A minibinder for an ASCH domain-containing protein

The starting design is a 93-residue minibinder that lays its second and third helices against an ASCH domain-containing protein from Alphaproteobacteria. All structures and binding outcomes here are computed, not measured.

Target sequence: MVAYSFTPRFEVPILEGRKTRTIRAIGRRRHARPGEELQLYVGMQTSACRLLARRSCSSVVPVRLVFGTAGLAELFEVDGAPIAPAAMEAFARADGFEDTGDMARFWFATHAKRGTAVVDFAGLMVSWA

Starting design: MDKEYEELKKKLIKKLEEAKETFKKEYKDYKNPKFKAYVEYRLKKLLKVVKKDVDSLEYLKLIEEDVEHALKILEELLRRMKLKDEKEKEEKR

The two are predicted to dock like this:
């Protein structure tokens, strides 16, 4: 089984079943595999840590996200293929965001230094629905 | 500064319009409607962003970097899709 930590903003989307995956960098800790139990926490490694849910991992695929300076979602590439523009809003909502603009602001806030024109992120999409 | 701003804005609009024409020529024989729709959508959105009045030359220069990166991605995706289509044609022989 593998544990993933979330900021509090994602608690309600996870519990409502709206957020069905997480997008993570490839790092030192291993990611889940299909069929593995996922433990979804808020505030892991804090005194306010609590388990939100246990889910079964359905897939793990490479993902690329590109956002531009104007908060513009430029490319969502899943498993080597860009998703259609018409599907981008639904993609953002399935990751627990209000829309692509909300997602872009979050990704710039967490992955960009001041003066960065573009966030071009590559990682893994770990899904449980 | 106003002169440099207007010159950069014109340059970016021209660059994006030229990219639209280049893409049309490349797509004359290309049969991937999902990818074509993606490219047309991206170029339309980038033009809309560039045509807006922005607060400063510095911000417009960030838009320039965004546009250049986006065009690089589109060129990369086009090459990848063409290679895939060529492999599919060879497999059907």
């Amino acid at each position: 089984m593998v544990a993933y930590s979330f900021t509090p903003r994602f608690e309600v989307p996870i519990l409502e079943g709206r957020k069905t995956r997480t997008i993570r960098a490839i790092g030192r800790r291993r990611h889940a595999r299909p069929g593995e139990e996922l433990q979804l926490y808020v505030g892991m490694q804090t005194s306010a840590c609590r388990l939100l849910a246990r889910r079964s991992c359905s897939s793990v695929v490479p993902v690329r996200l590109v956002f531009g300076t104007a908060g513009l979602a430029e490319l969502f590439e899943v498993d080597g293929a860009p998703i259609a523009p018409a599907a981008m809003e639904a993609f953002a909502r399935a990751d627990g965001f209000e829309d692509t603009g909300d997602m872009a602001r979050f990704w710039f806030a967490t992955h960009a230094k001041r003066g960065t024109a573009v966030v071009d992120f590559a990682g893994l999409m770990v899904s449980w629905a | 500064m106003d002169k440099e701003y207007e010159e950069l804005k014109k340059k970016l609009i021209k660059k994006l319009e030229e990219a639209k024409e280049t893409f049309k020529k490349e797509y004359k024989d290309y049969k991937n409607p999902k990818f074509k729709a993606y490219v047309e959508y991206r170029l339309k959105k980038l033009l809309k962003v560039v045509k807006k009045d922005v607060d400063s030359l510095e911000y417009l220069k960030l838009i320039e970097e965004d546009v250049e990166h986006a065009l690089k991605i589109l060129e990369e995706l086009l090459r990848r899709m063409k290679l895939k289509d060529e492999k599919e044609k060879e497999e059907k022989r």

Target residues are labelled as such throughout; all others are the binder's. Helix 3 runs from the target's Thr69 and Ala117, across strand residues Val118 and Val66, to salt bridges with target Arg64 and Glu77. Along the way, Asp66 sits near target Glu74. From helix 2, Tyr38 and Arg42 hydrogen-bond to that glutamate's backbone, and Tyr41 rests on target Pro85.

The first mutant has histidine in place of Tyr38, methionine in place of Leu62 and serine in place of Asp66. Predicted affinity turns out higher. Ser66 hydrogen-bonds to target Glu74, plausibly replacing repulsion between two acids with attraction. Met62 adds a backbone hydrogen bond to target Thr69 and reaches target Gly115, while His38 keeps only the contact with target Pro85. None can be credited alone, and all three carry forward.

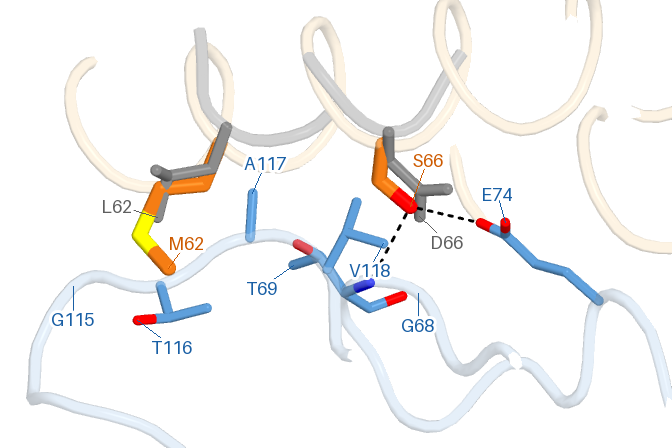
Serine in place of Asp66 and methionine in place of Leu62 near target Thr69, Glu74 and Gly115, with old side chains gray, new ones orange and target residues blue. The close-ups each come from a single predicted structure, whose polar contacts are dashed; some don't hold up in repeat predictions, and the text doesn't count them.

The thing to know about serine in place of Ala70 with leucine in place of Ile73 is that the pair strengthens the modelled interaction. Leu73 covers target Val66 and Leu75 as isoleucine did, and Ser70 only grazes target Glu74, so local contacts explain little. The gain may come from Tyr41, which now hydrogen-bonds to the backbone of target Ala73. Both substitutions are kept.

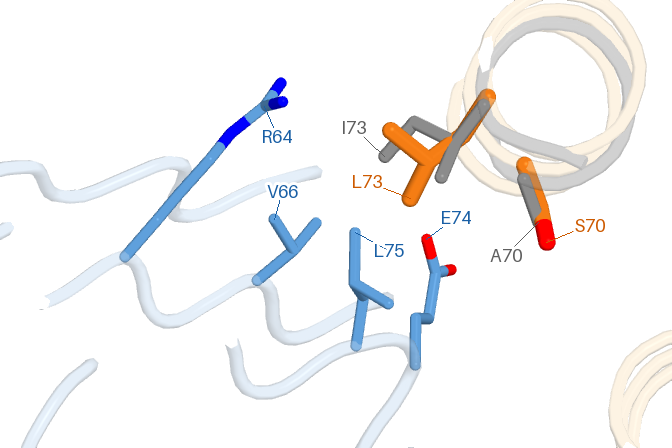
Leucine in place of Ile73 and serine in place of Ala70, with target Val66, Glu74 and Leu75.

Phenylalanine in place of Tyr59 with proline in place of Ser70: probable severe impairment of binding. No reliable pose emerges, so the new contacts are unknown. Phenylalanine lacks the hydroxyl that bonded to the backbone of target Ala70, and proline could disrupt helix 3.

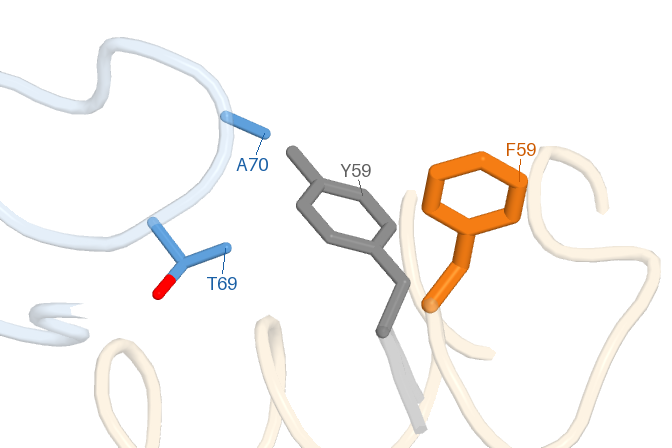
Phenylalanine in place of Tyr59, overlaid on the earlier design's pose beside target Thr69 and Ala70.

With leucine in place of Ser70 and isoleucine in place of Leu77, we'd expect weaker binding than for the best design so far. Leu70 leans on target Glu74, and Ile77 extends its reach from target Pro82 to target Leu75 and Glu77. However, Tyr41 loses target Ala73 and Met88, which may outweigh the added packing.

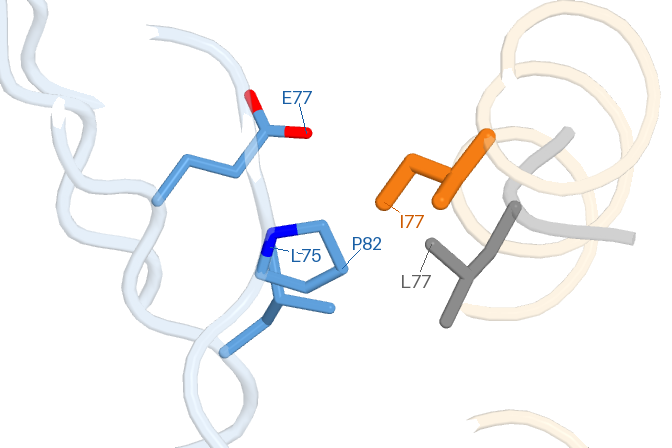
Isoleucine in place of Leu77, with target Leu75, Glu77 and Pro82.

With arginine in place of Lys45, phenylalanine in place of Met62 and aspartate in place of Glu65, computed affinity turns out much lower. Arg45 still meets target Leu72, but Phe62 loses target Ala117 and the backbone bond to target Thr69. The shorter Asp65 hardly reaches the target, and Ser66 lets go of target Glu74. This end of helix 3 seems less well seated.

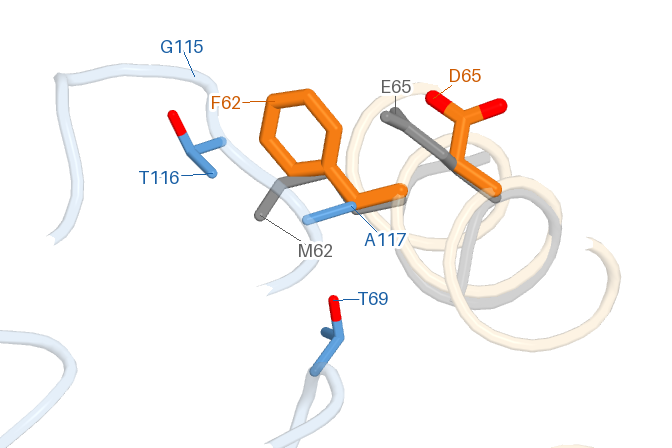
Phenylalanine in place of Met62 and aspartate in place of Glu65, with target Thr69, Gly115 and Ala117.

Leucine in place of Ile63 with asparagine in place of His69 leaves the predicted interaction essentially alone. Leu63 keeps the contact with target Thr69, while Asn69 holds target Val118 but loses the hydrogen bond to target Asp120. New bonds from Arg42 and Ser70 to target Glu74, replacing the one from Ser66, may compensate. Neither substitution is kept.

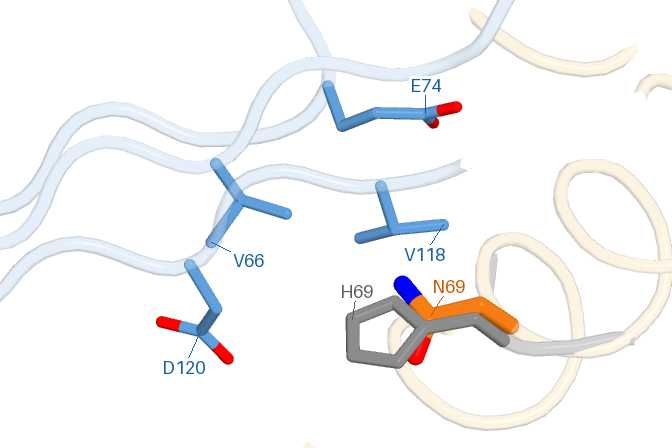
Asparagine in place of His69, with target Val118 and Asp120.

Isoleucine in place of Glu65 with threonine in place of Arg80: probably a wash for predicted binding. Ile65 touches target Ala117 as glutamate did. Thr80 gives up both a salt bridge to target Glu77 and a like-charge approach to target Arg64, effects that may cancel. The best design so far stands.

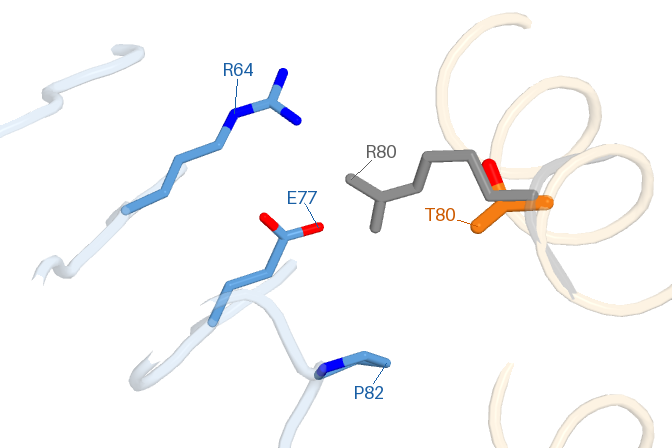
Threonine in place of Arg80, with target Arg64, Glu77 and Pro82.

For the mutant with tryptophan in place of Ala37 and isoleucine in place of His38, we'd expect far weaker binding. Trp37 spreads over target Ala84 and Pro85, while position 38 trades target Pro85 for target Pro82. Tyr41 parts from target Ala73 and Met88, suggesting that the changed bulk shifts helix 2.

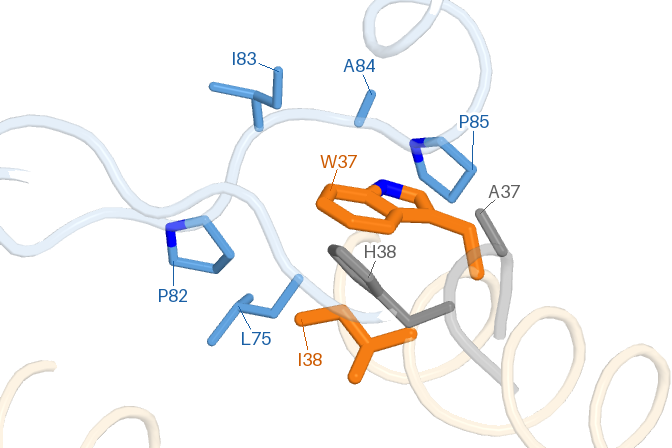
Tryptophan in place of Ala37 and isoleucine in place of His38, with target Pro82, Ala84 and Pro85.

With phenylalanine in place of Ala37 and isoleucine in place of Leu77, modelled affinity turns out much lower. Phe37 stays on target Pro85, but His38 loses it, Ile77 merely brushes target Leu75, and Tyr41 again loses target Ala73 and Met88. A large ring at 37 may crowd its neighbours, though neither aromatic mutant isolates that effect.

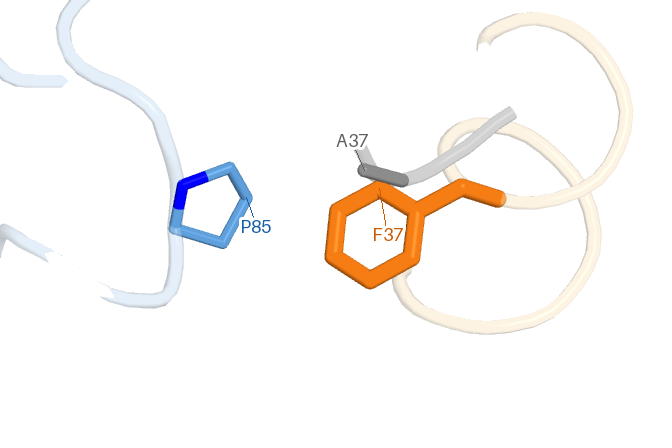
Phenylalanine in place of Ala37, with target Pro85.

The thing to know about valine in place of Glu65 with glycine in place of Met81 is that the pair weakens the predicted interaction. Val65 retains target Ala117, and Gly81 drops a faint contact with target Pro82. Both are poorer helix formers than the residues they replace, which might explain why Tyr41, on the neighbouring helix, slips off target Ala73 and Met88.

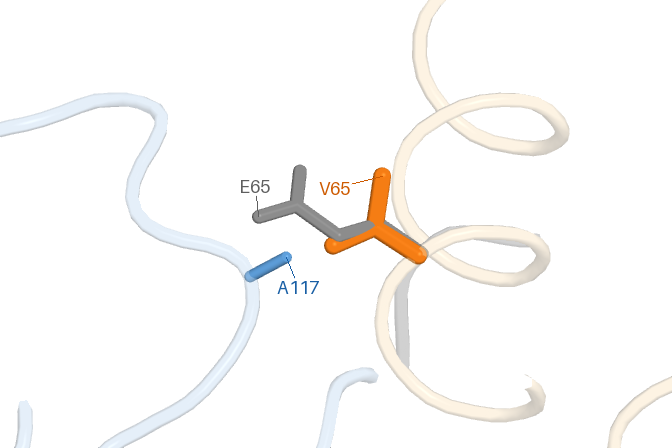
Valine in place of Glu65, with target Ala117.

Leucine in place of Met62 with phenylalanine in place of Leu73: a large predicted impairment. Leu62 still meets target Gly115 and Ala117 but lacks the backbone bond to target Thr69. Phe73 keeps target Leu75 and loses target Val66, and Tyr41's bond to target Ala73 disappears. Both substitutions preserve hydrophobicity, so shape appears to matter at one or both positions.

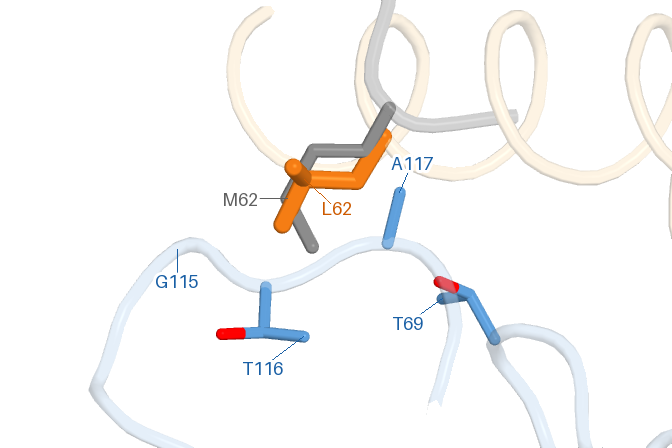
Leucine in place of Met62, with target Thr69, Gly115 and Ala117.

With isoleucine in place of Tyr41 and asparagine in place of Arg80, we'd expect binding to be weaker than that of the best design so far. Ile41 keeps target Pro85 but neither reaches target Met88 nor bonds to target Ala73. Asn80 makes no lasting contact. Since losing Arg80 was tolerated earlier, the missing tyrosine is the likelier cause.

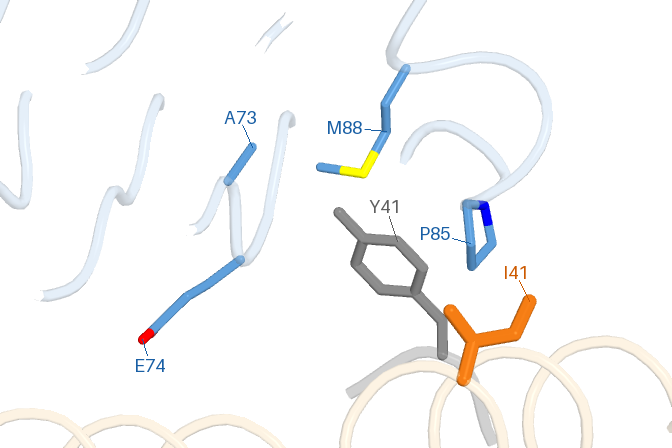
Isoleucine in place of Tyr41, with target Ala73, Pro85 and Met88.

With leucine in place of Arg42 and phenylalanine in place of Met81, predicted affinity turns out higher. Leu42 lies against target Glu74 without arginine's bond to its backbone, and Ser70 takes over from Ser66 in bonding to that glutamate. Phe81, like methionine, only skims target Pro82, while Leu77 moves onto target Leu75. These exchanges do not clearly explain the gain. Both substitutions carry forward.

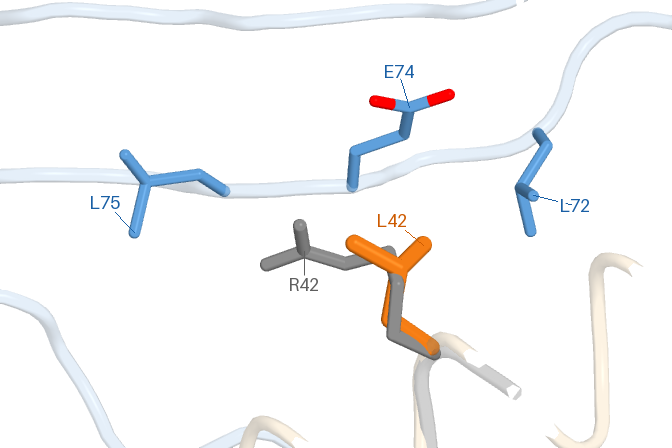
Leucine in place of Arg42, with target Leu72, Glu74 and Leu75.

Glutamine in place of Met62 with tyrosine in place of Ser66 greatly weakens the computed interaction. Both positions lose their hydrogen bonds to target Thr69, and Gln62 also leaves target Ala117. Tyr66 finds target Gly68, Leu72 and Val118, but its ring may wedge the helix away, since Leu46, Ile63 and His69 all lose packing.

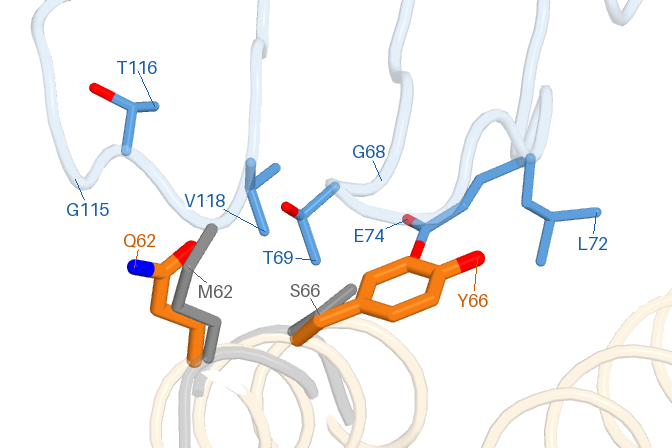
Tyrosine in place of Ser66 and glutamine in place of Met62, with target Gly68, Thr69, Leu72 and Gly115.

Serine in place of Tyr30 with leucine in place of Lys34: a probable wash in the prediction. Loop position 30 has no stable contact either way. Leu34 adds contact with target Pro82 and Ala84, and His38 bonds to the backbone of target Ile83, but extending onto this loop apparently earns little. Neither substitution is retained.

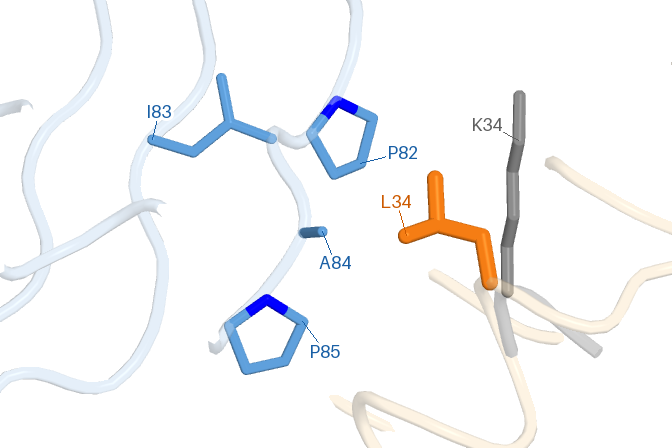
Leucine in place of Lys34, with target Pro82, Ile83 and Ala84.

For isoleucine in place of His38 with glutamine in place of Val49, we'd expect binding on par with the best design so far. Ile38 adds target Leu75 and Pro82. Gln49 gains a bond to the backbone of target Thr69, perhaps offset by Tyr59 losing its bond to target Ala70. The pair is not kept, but its tolerance points to Trp37 as the likelier problem in the earlier Ile38 mutant.

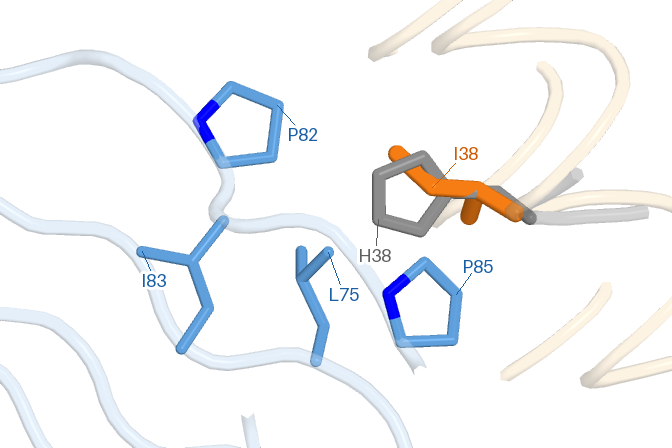
Isoleucine in place of His38, with target Leu75, Pro82 and Pro85.

With histidine in place of Tyr41, asparagine in place of Leu42 and proline in place of Ile63, modelled affinity turns out lower. His41 preserves the bond to target Ala73 but misses target Met88, while Asn42 bonds to the backbone of target Glu74. Pro63 loses target Thr69, as does the backbone of Met62, consistent with proline distorting helix 3.

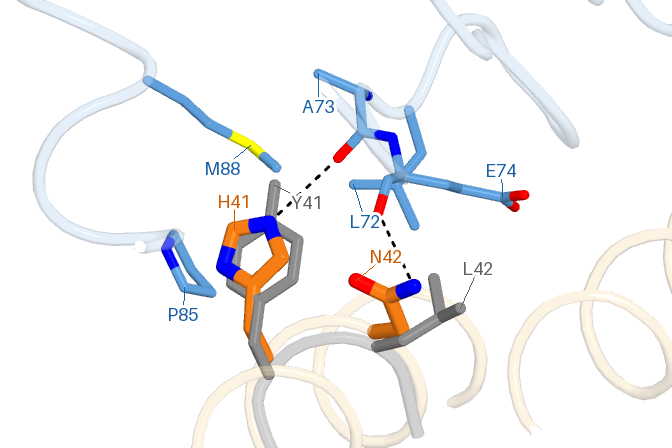
Histidine in place of Tyr41 and asparagine in place of Leu42, with target Ala73, Glu74 and Met88.

The best design overall differs from the start by His38, Leu42, Met62, Ser66, Ser70, Leu73 and Phe81. It is predicted to bind far better, with a confidently modelled interface.

Final design: MDKEYEELKKKLIKKLEEAKETFKKEYKDYKNPKFKAHVEYLLKKLLKVVKKDVDSLEYLKMIEESVEHSLKLLEELLRRFKLKDEKEKEEKR

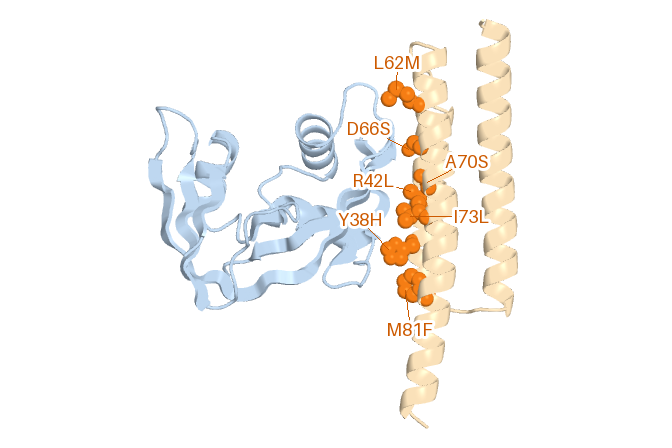
The final complex, with the target pale blue, the binder pale orange and side chains that differ from the start as orange spheres.

The predictions favor a binder that hydrogen-bonds to the target's backbone at Thr69, Ala70 and Ala73 and packs closely around those bonds. Because substitutions always came in groups, individual preferences are inferences. On helix 3, they point to tyrosine at 59, flexible methionine at 62, small uncharged serines at 66 and 70 near target Glu74, and leucine at 73 over target Val66 and Leu75. On helix 2, they favor tyrosine at 41, spanning target Ala73, Pro85 and Met88. Positions 38, 69 and 80 appear more forgiving.

The predictions argue against an acid or a large ring at 66, bulky aromatics at 37, and proline within helix 3. Extra packing is not enough: every mutant that loses Met62's backbone bond to target Thr69, or Tyr41's hold on target Ala73 or Met88, is predicted to bind more weakly, whatever it gains elsewhere.